User: I have two sequences to work from.
Target, a small CPxCG-related zinc finger protein from Actinomycetes: MGEDWRLTGQEASLVGRPLRLARWVPYRPGWDHDHCEFCWAEISDDETSHADFSEAWVTADDNRTWVCPACFDDFRGRFGWTIVT
Starting nanobody, the first reference: EVQLVESGGGLVQAGGSLRLSCAASGRTSGITDYGWFRQAPGKERTFVARIIVSTGDTYYADSVKGRFTISRDNAKNTVYLQMNSLKPEDTAIYYCAALVLEPEDRYRLYWGQGTQVTVSS

Here is the predicted structure of the unmutated complex.
Amino acid sequence: MGEDWRLTGQEASLVGRPLRLARWVPYRPGWDHDHCEFCWAEISDDETSHADFSEAWVTADDNRTWVCPACFDDFRGRFGWTIVT
Amino acid sequence: EVQLVESGGGLVQAGGSLRLSCAASGRTSGITDYGWFRQAPGKERTFVARIIVSTGDTYYADSVKGRFTISRDNAKNTVYLQMNSLKPEDTAIYYCAALVLEPEDRYRLYWGQGTQVTVSS
């Protein structure tokens, strides 16, 4: 359905990806947040005033793309994610 | 490295209109998307509208469809939110956001400081 604002087609690269639940850490020094690919919720250290989540799902193969817990639950069936522990 | 400054907020009567602006500065050539979000007192920040820079495609929250329009000026790094038929429940701080493609194929989301919109009944 094209009525969910979180689904723009830009997220197609996430189909079938392995995801792991992780505490957020910066990818490099000075990187201070990431965001949910679907809803743009801030994923960052909970010491910041902007953190919506400090733990969320991340693509386990490259650690680049984050999905917040709510969007994970909403979209896991559609995207067929595998869980990596 | 990208800065966003919102303007155009204010107090307006229900049924009225406002136009918000968001001026982007810094390394704006990497901006792929703009969005508007809002946060009402005591509530979580929620989605309002999104525009894809490369295609011009737009997306709206159900609560604002038909009343709000996101648009972008071709010649400027400025995005707008035209808000018509305003309701008291539209009262919130409105935030502009930009998604930027950074080096190493990483995306970074930047936020403005917000502008207050108050709709009186």
What does the site look like?

Reply: The nanobody covers a patch of the target rich in aromatic residues: Trp5, Tyr27, Trp31, His33, His35 and Trp40. Charges sit among them, acidic at Asp32 and Glu37, basic at Arg28 and Arg64. CDR3 supplies most of the contacts, Arg50 and Tyr59 of CDR2 reach the target's Thr8, and framework residues Phe37 and Phe47 lean on its tryptophans. Residues are numbered sequentially along each chain. These structures and binding outcomes are all computed, so experiments might tell a different story.

User: Take CDR3 first. What if p.Tyr107Asp and p.Leu109Met go in together?

Reply: Predicted affinity is essentially unchanged, so the reference stays. Residue 107 has only marginal contact with the target's Trp31 and His35, as tyrosine or as aspartate. Met109 keeps the backbone hydrogen bond to target His33 and the packing against His35 and Trp40, adding contacts with His33 and Glu42. A likely reading is that one flexible nonpolar side chain stands in for another.

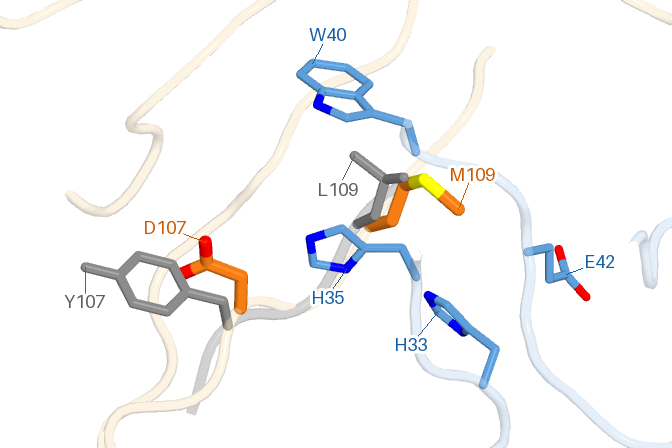
Close-up of p.Leu109Met and p.Tyr107Asp, with the old side chains gray, the new ones orange and the target's His33, His35, Trp40 and Glu42 blue. The close-ups each come from a single predicted structure, whose polar contacts are dashed; only those that persist from model to model count as bonds in the text.

User: The next step pairs p.Asp33Met in CDR1 with p.Arg106Tyr in CDR3. How does that do?

Reply: It is expected to be a much weaker binder, and the reference stays. In the reference, Asp33 lies against target Trp40, while Arg106 packs on Tyr27, Trp31 and Arg64 despite sharing a positive charge with Arg64. For the double mutant, the model finds no placement it trusts, so there are no new contacts to read. Which mutation does the harm remains open.

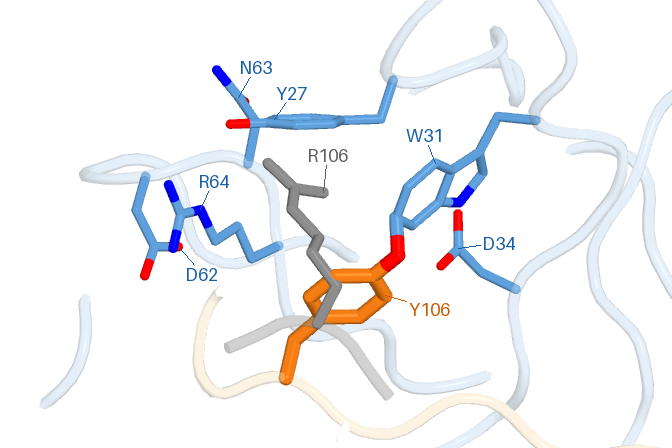
Close-up of p.Arg106Tyr, with the target's Tyr27, Trp31, Asp34, Asp62, Asn63 and Arg64.

User: Back in CDR3, what about p.Leu99Arg with p.Glu104Asp?

Reply: This pair comes out ahead in the prediction and becomes the new reference. Leu99 packs on the target's His35 and Trp40; Arg99 keeps both contacts and adds a salt bridge to Glu37. Asp104 retains the backbone hydrogen bond to target Arg64 but loses the side chain's bond to Tyr27. The new pairing of opposite charges at Glu37 may well account for the gain, though the two mutations are not tested apart.

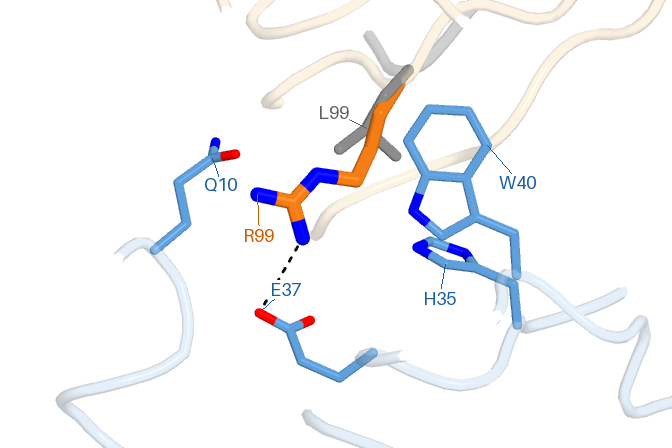
Close-up of p.Leu99Arg, with the target's Gln10, His35, Glu37 and Trp40.

User: With Arg99 and Asp104 in place, what does p.Leu109Pro do alone?

Reply: It is predicted to diminish binding, so the reference holds. Pro109 still packs on target His35 and Trp40, but the backbone hydrogen bond to His33 disappears. Nearby, Arg99 trades its salt bridge with Glu37 for hydrogen bonds to Gln10 and to Glu37's backbone. The lost backbone bond is a plausible cause, because proline's ring limits its backbone's hydrogen bonding.

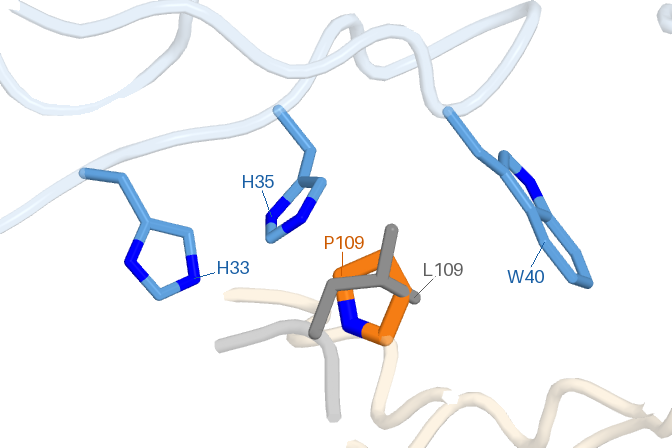
Close-up of p.Leu109Pro, with the target's His33, His35 and Trp40.

User: And p.Asp33Trp together with p.Asp104Lys?

Reply: The pair underperforms in silico by a wide margin, and the reference stays. Asp33 touches target Trp40, and Asp104 holds Arg64 through its backbone. With Trp33 and Lys104, the predicted pose is too uncertain to interpret. Lys104 would bring positive charge close to the target's Arg28 and Arg64, a possible source of repulsion, but the bulky Trp33 could equally be at fault.

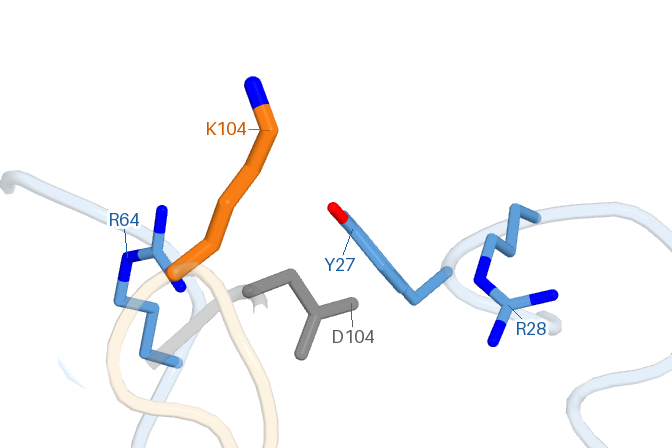
Close-up of p.Asp104Lys, laid onto the earlier design's pose, with the target's Tyr27, Arg28 and Arg64.

User: Moving to CDR2, how does p.Tyr59Asp fare alongside p.Asp105Glu in CDR3?

Reply: Predicted affinity decreases, and the reference is kept. Tyr59 packs on the target's Trp5 and Thr8. Asp59 still reaches both and even gains a hydrogen bond to Thr8, while Arg50 loses its packing there. Residue 105 only grazes target Arg64 before and after. Swapping an aromatic ring for a small charged group beside Trp5 probably costs more than the new bond returns, although the pair is not separated.

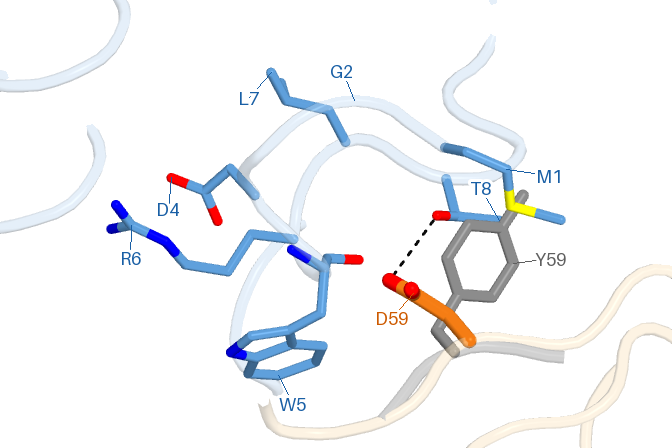
Close-up of p.Tyr59Asp, with the target's Met1, Gly2, Asp4, Trp5, Arg6, Leu7 and Thr8.

User: What if both CDR2 contacts change at once, p.Arg50Trp with p.Tyr59Glu?

Reply: That is expected to be a far weaker binder; the reference does not move. Arg50 packs on target Thr8 and Trp40, and Tyr59 on Trp5 and Thr8. The model offers no reliable pose for the replacements, so their contacts cannot be compared. Glu59, like Asp59 before it, puts an acid where an aromatic ring packs, which may contribute, but Trp50's share is unknown.

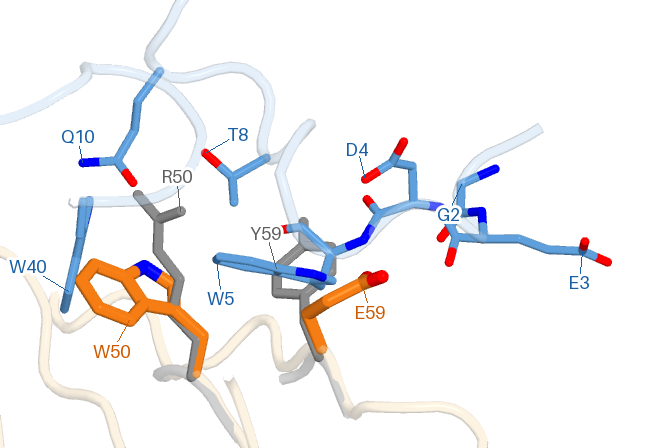
Close-up of p.Arg50Trp and p.Tyr59Glu, laid onto the earlier design's pose, with the target's Gly2, Glu3, Asp4, Trp5, Thr8, Gln10 and Trp40.

User: Suppose two CDR3 arginines are cut back: p.Arg99Ala and p.Arg108Gly.

Reply: Binding is predicted to diminish sharply, and the reference stays. Arg99 loses its salt bridge with target Glu37 and its packing on His35, leaving Ala99 only Trp40. Arg108 packs on Trp31 and pairs with Asp32; Gly108 does little more than brush His35. Removing two side chains' worth of contact and charge pairing is the likely reason, with no way to divide the blame.

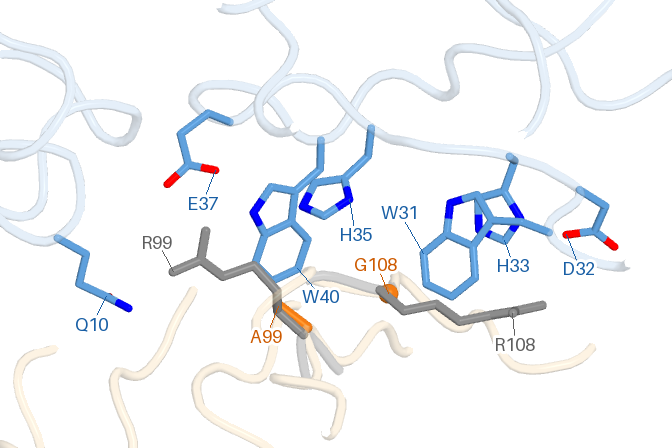
Close-up of p.Arg99Ala and p.Arg108Gly, with the target's Gln10, Trp31, Asp32, His33, His35, Glu37 and Trp40.

User: Now p.Arg50Tyr in CDR2, with p.Ala97Trp in CDR3?

Reply: This step comes out far behind in the prediction, so the reference remains. Arg50 and the small Ala97 both pack on target Trp40. Once they become Tyr50 and Trp97, the model cannot place the complex with confidence. Trp97 adds a lot of bulk at a close contact, which could be the trouble, but Tyr50 changes at the same time.

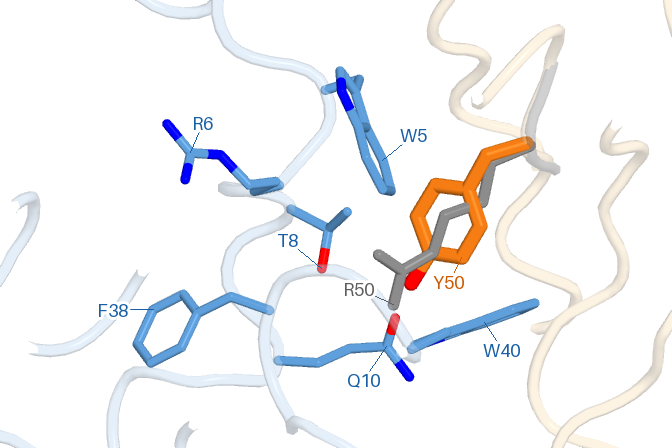
Close-up of p.Arg50Tyr, laid onto the earlier design's pose, with the target's Trp5, Arg6, Thr8, Gln10, Phe38 and Trp40.

User: What does p.Arg108Phe do by itself?

Reply: It outperforms the reference in silico and replaces it. Arg108 packs on target Trp31 and forms a salt bridge with Asp32. Phe108 gives up that charge pairing but packs on both Trp31 and His33. An aromatic side chain seems to suit these aromatic neighbors better than a charged one.

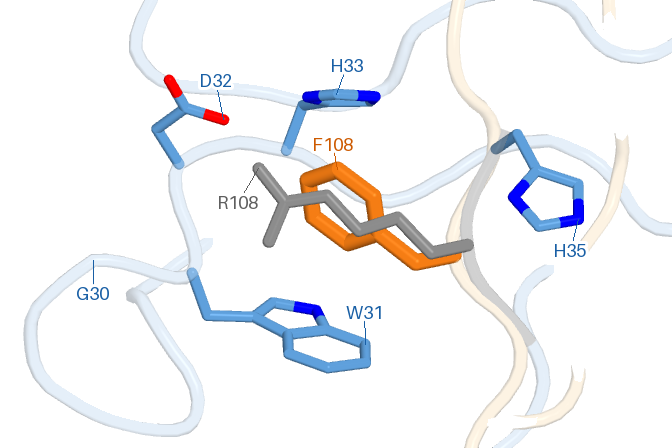
Close-up of p.Arg108Phe, with the target's Gly30, Trp31, Asp32, His33 and His35.

User: With Phe108 in the reference, how about p.Arg99Lys plus p.Leu109Pro?

Reply: Predicted affinity decreases by a large amount, and the reference stands. Lys99 keeps its positive charge and bonds to target Gln10 and Glu37's backbone, yet loses the salt bridge with Glu37 and the packing on His35. Pro109 again lacks the backbone bond to His33, and this time drops Trp40 as well. The proline probably contributes, since it also hurts alone in the earlier reference; lysine's own effect is not isolated.

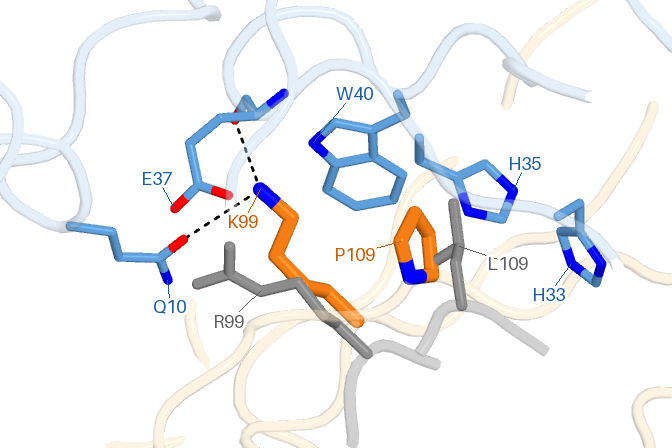
Close-up of p.Arg99Lys and p.Leu109Pro, with the target's Gln10, His33, His35, Glu37 and Trp40.

User: Next, p.Asp33Gly in CDR1 with p.Tyr107Phe in CDR3?

Reply: The pair is expected to be a stronger binder and becomes the new reference. Gly33 has almost none of Asp33's contact with target Trp40, and Phe107 stays as peripheral as Tyr107. Elsewhere, Thr32 gains a backbone hydrogen bond to Gln10, and Arg50 shifts from Thr8 toward Trp5, packing on it and bonding to its backbone. Those shifts may help, but the contacts do not show which mutation matters.

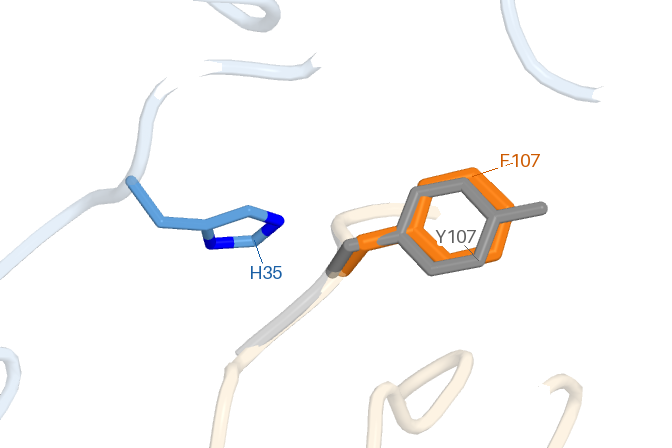
Close-up of p.Tyr107Phe, with the target's His35.

User: Does p.Ala97Asp with p.Phe108Tyr change things?

Reply: Yes, for the worse: it underperforms in silico by a wide margin, leaving the reference in place. Ala97 packs on target Trp40, and Phe108 on Trp31 and His33. The mutant has no dependable pose. Asp97 would set a charge against Trp40's largely nonpolar surface, a reasonable suspect, but Tyr108 cannot be cleared.

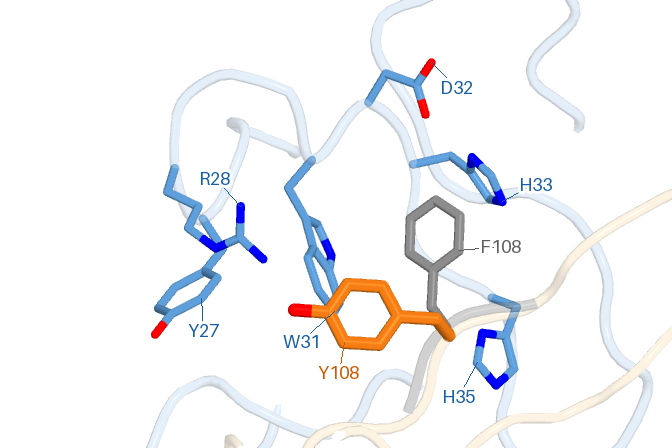
Close-up of p.Phe108Tyr, laid onto the earlier design's pose, with the target's Tyr27, Arg28, Trp31, Asp32, His33 and His35.

User: What about a lone CDR1 mutation, p.Thr32Leu?

Reply: It is predicted to diminish binding severely, and the reference stays. Thr32 holds target Gln10 through a backbone hydrogen bond, and with Leu32 the model no longer settles on a credible pose. Since that bond does not come from the side chain, the contacts alone do not explain so large a drop.

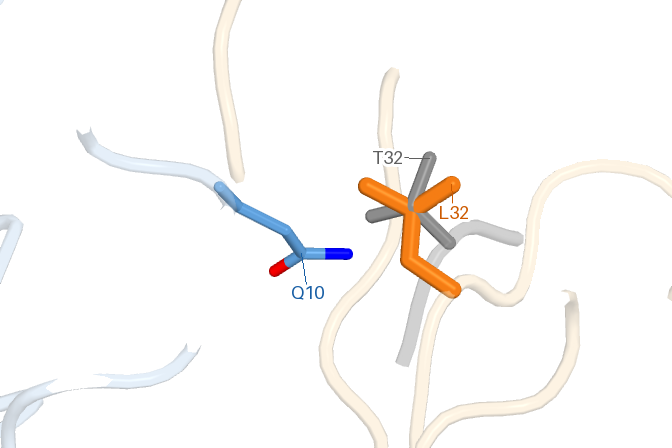
Close-up of p.Thr32Leu, with the target's Gln10.

User: And p.Phe108Leu, also alone?

Reply: It comes out behind in the prediction, so Phe108 remains in the reference. Leu108 touches the same target residues, Trp31 and His33. What it lacks is the aromatic ring, which probably makes the difference beside these two.

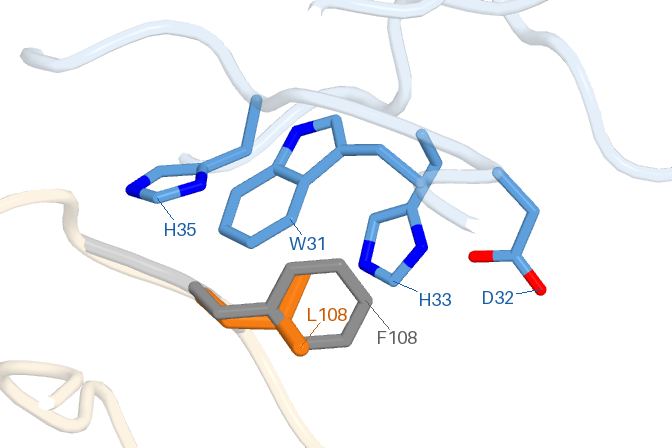
Close-up of p.Phe108Leu, with the target's Trp31, Asp32, His33 and His35.

User: In CDR2, try p.Ile52Val and p.Tyr59Trp together.

Reply: Predicted affinity barely moves, and the reference is retained. Val52 still packs on target Thr8 and Gln10, and Trp59 on Trp5 and Thr8, just as Ile52 and Tyr59 do. Both swaps preserve the character of the side chain, nonpolar in one case and aromatic in the other, which fits the flat result.

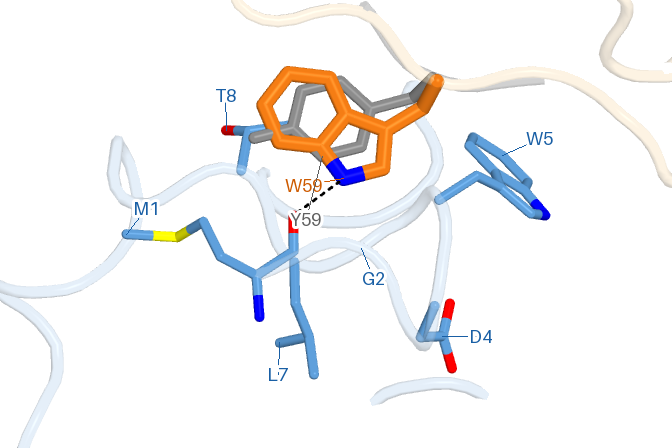
Close-up of p.Tyr59Trp, with the target's Met1, Gly2, Asp4, Trp5, Leu7 and Thr8.

User: And p.Arg50Ile with p.Phe108Met?

Reply: This is expected to be a much weaker binder, so the reference stays. Ile50 still packs on target Trp5 and Trp40 but cannot make Arg50's hydrogen bonds to the backbones of Trp5 and Phe38. Met108 keeps Trp31 and His33 without an aromatic ring, and Thr32's backbone bond to Gln10 is lost. Losing Arg50's polar contacts likely matters, though Met108 may share the cost.

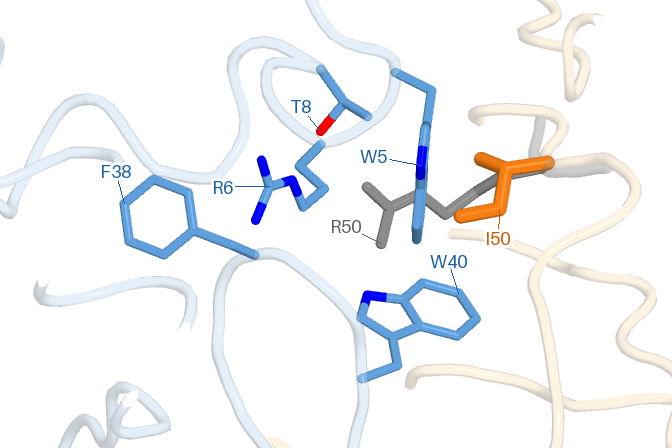
Close-up of p.Arg50Ile, with the target's Trp5, Arg6, Thr8, Phe38 and Trp40.

User: Which design stands at the end?

Reply: The last reference, carrying p.Asp33Gly, p.Leu99Arg, p.Glu104Asp, p.Tyr107Phe and p.Arg108Phe. It is predicted to bind far better than the starting nanobody, with a confident modelled interface.
Final design: EVQLVESGGGLVQAGGSLRLSCAASGRTSGITGYGWFRQAPGKERTFVARIIVSTGDTYYADSVKGRFTISRDNAKNTVYLQMNSLKPEDTAIYYCAARVLEPDDRFFLYWGQGTQVTVSS

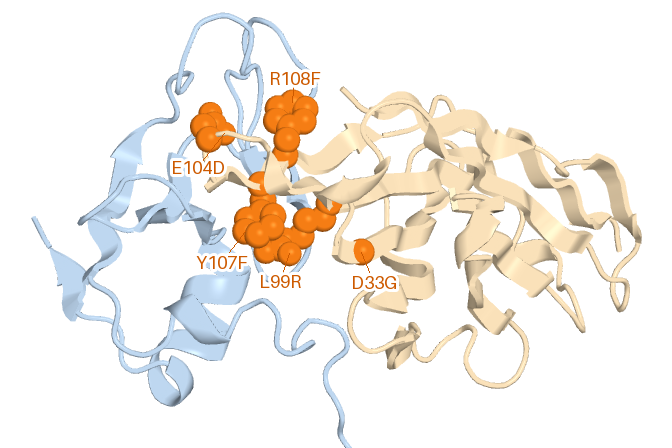
The whole final complex, with the target pale blue, the nanobody pale orange and the side chains that differ from the start shown as orange spheres.

User: So what does this target want from a binder?

Reply: The predictions favor an aromatic residue at 108, against the target's Trp31 and His33. Phenylalanine beats both arginine and leucine there in single swaps; tyrosine is tested only in a failing pair. Position 59 also appears to want an aromatic ring over Trp5 and Thr8: tryptophan is tolerated, while both pairs carrying an acid lose.

At 99, arginine looks best, able to pair with Glu37 while packing on Trp40, though every test there includes a second mutation. Arg50 is worth keeping, since all three pairs that replace it fall far behind. At 109, a nonpolar side chain that leaves the backbone bond to His33 intact is favored, so leucine or methionine, and not proline.

Thr32 is best left alone, even though its contacts do not say why. Small residues look safest at 97 and 33, where the larger replacements all appear in losing pairs. An acid at 104 suits the basic Arg28 and Arg64, and lysine there is a risk. Arg106 is also prudent to keep, on the evidence of one losing pair. Position 107 sits at the edge and seems more forgiving.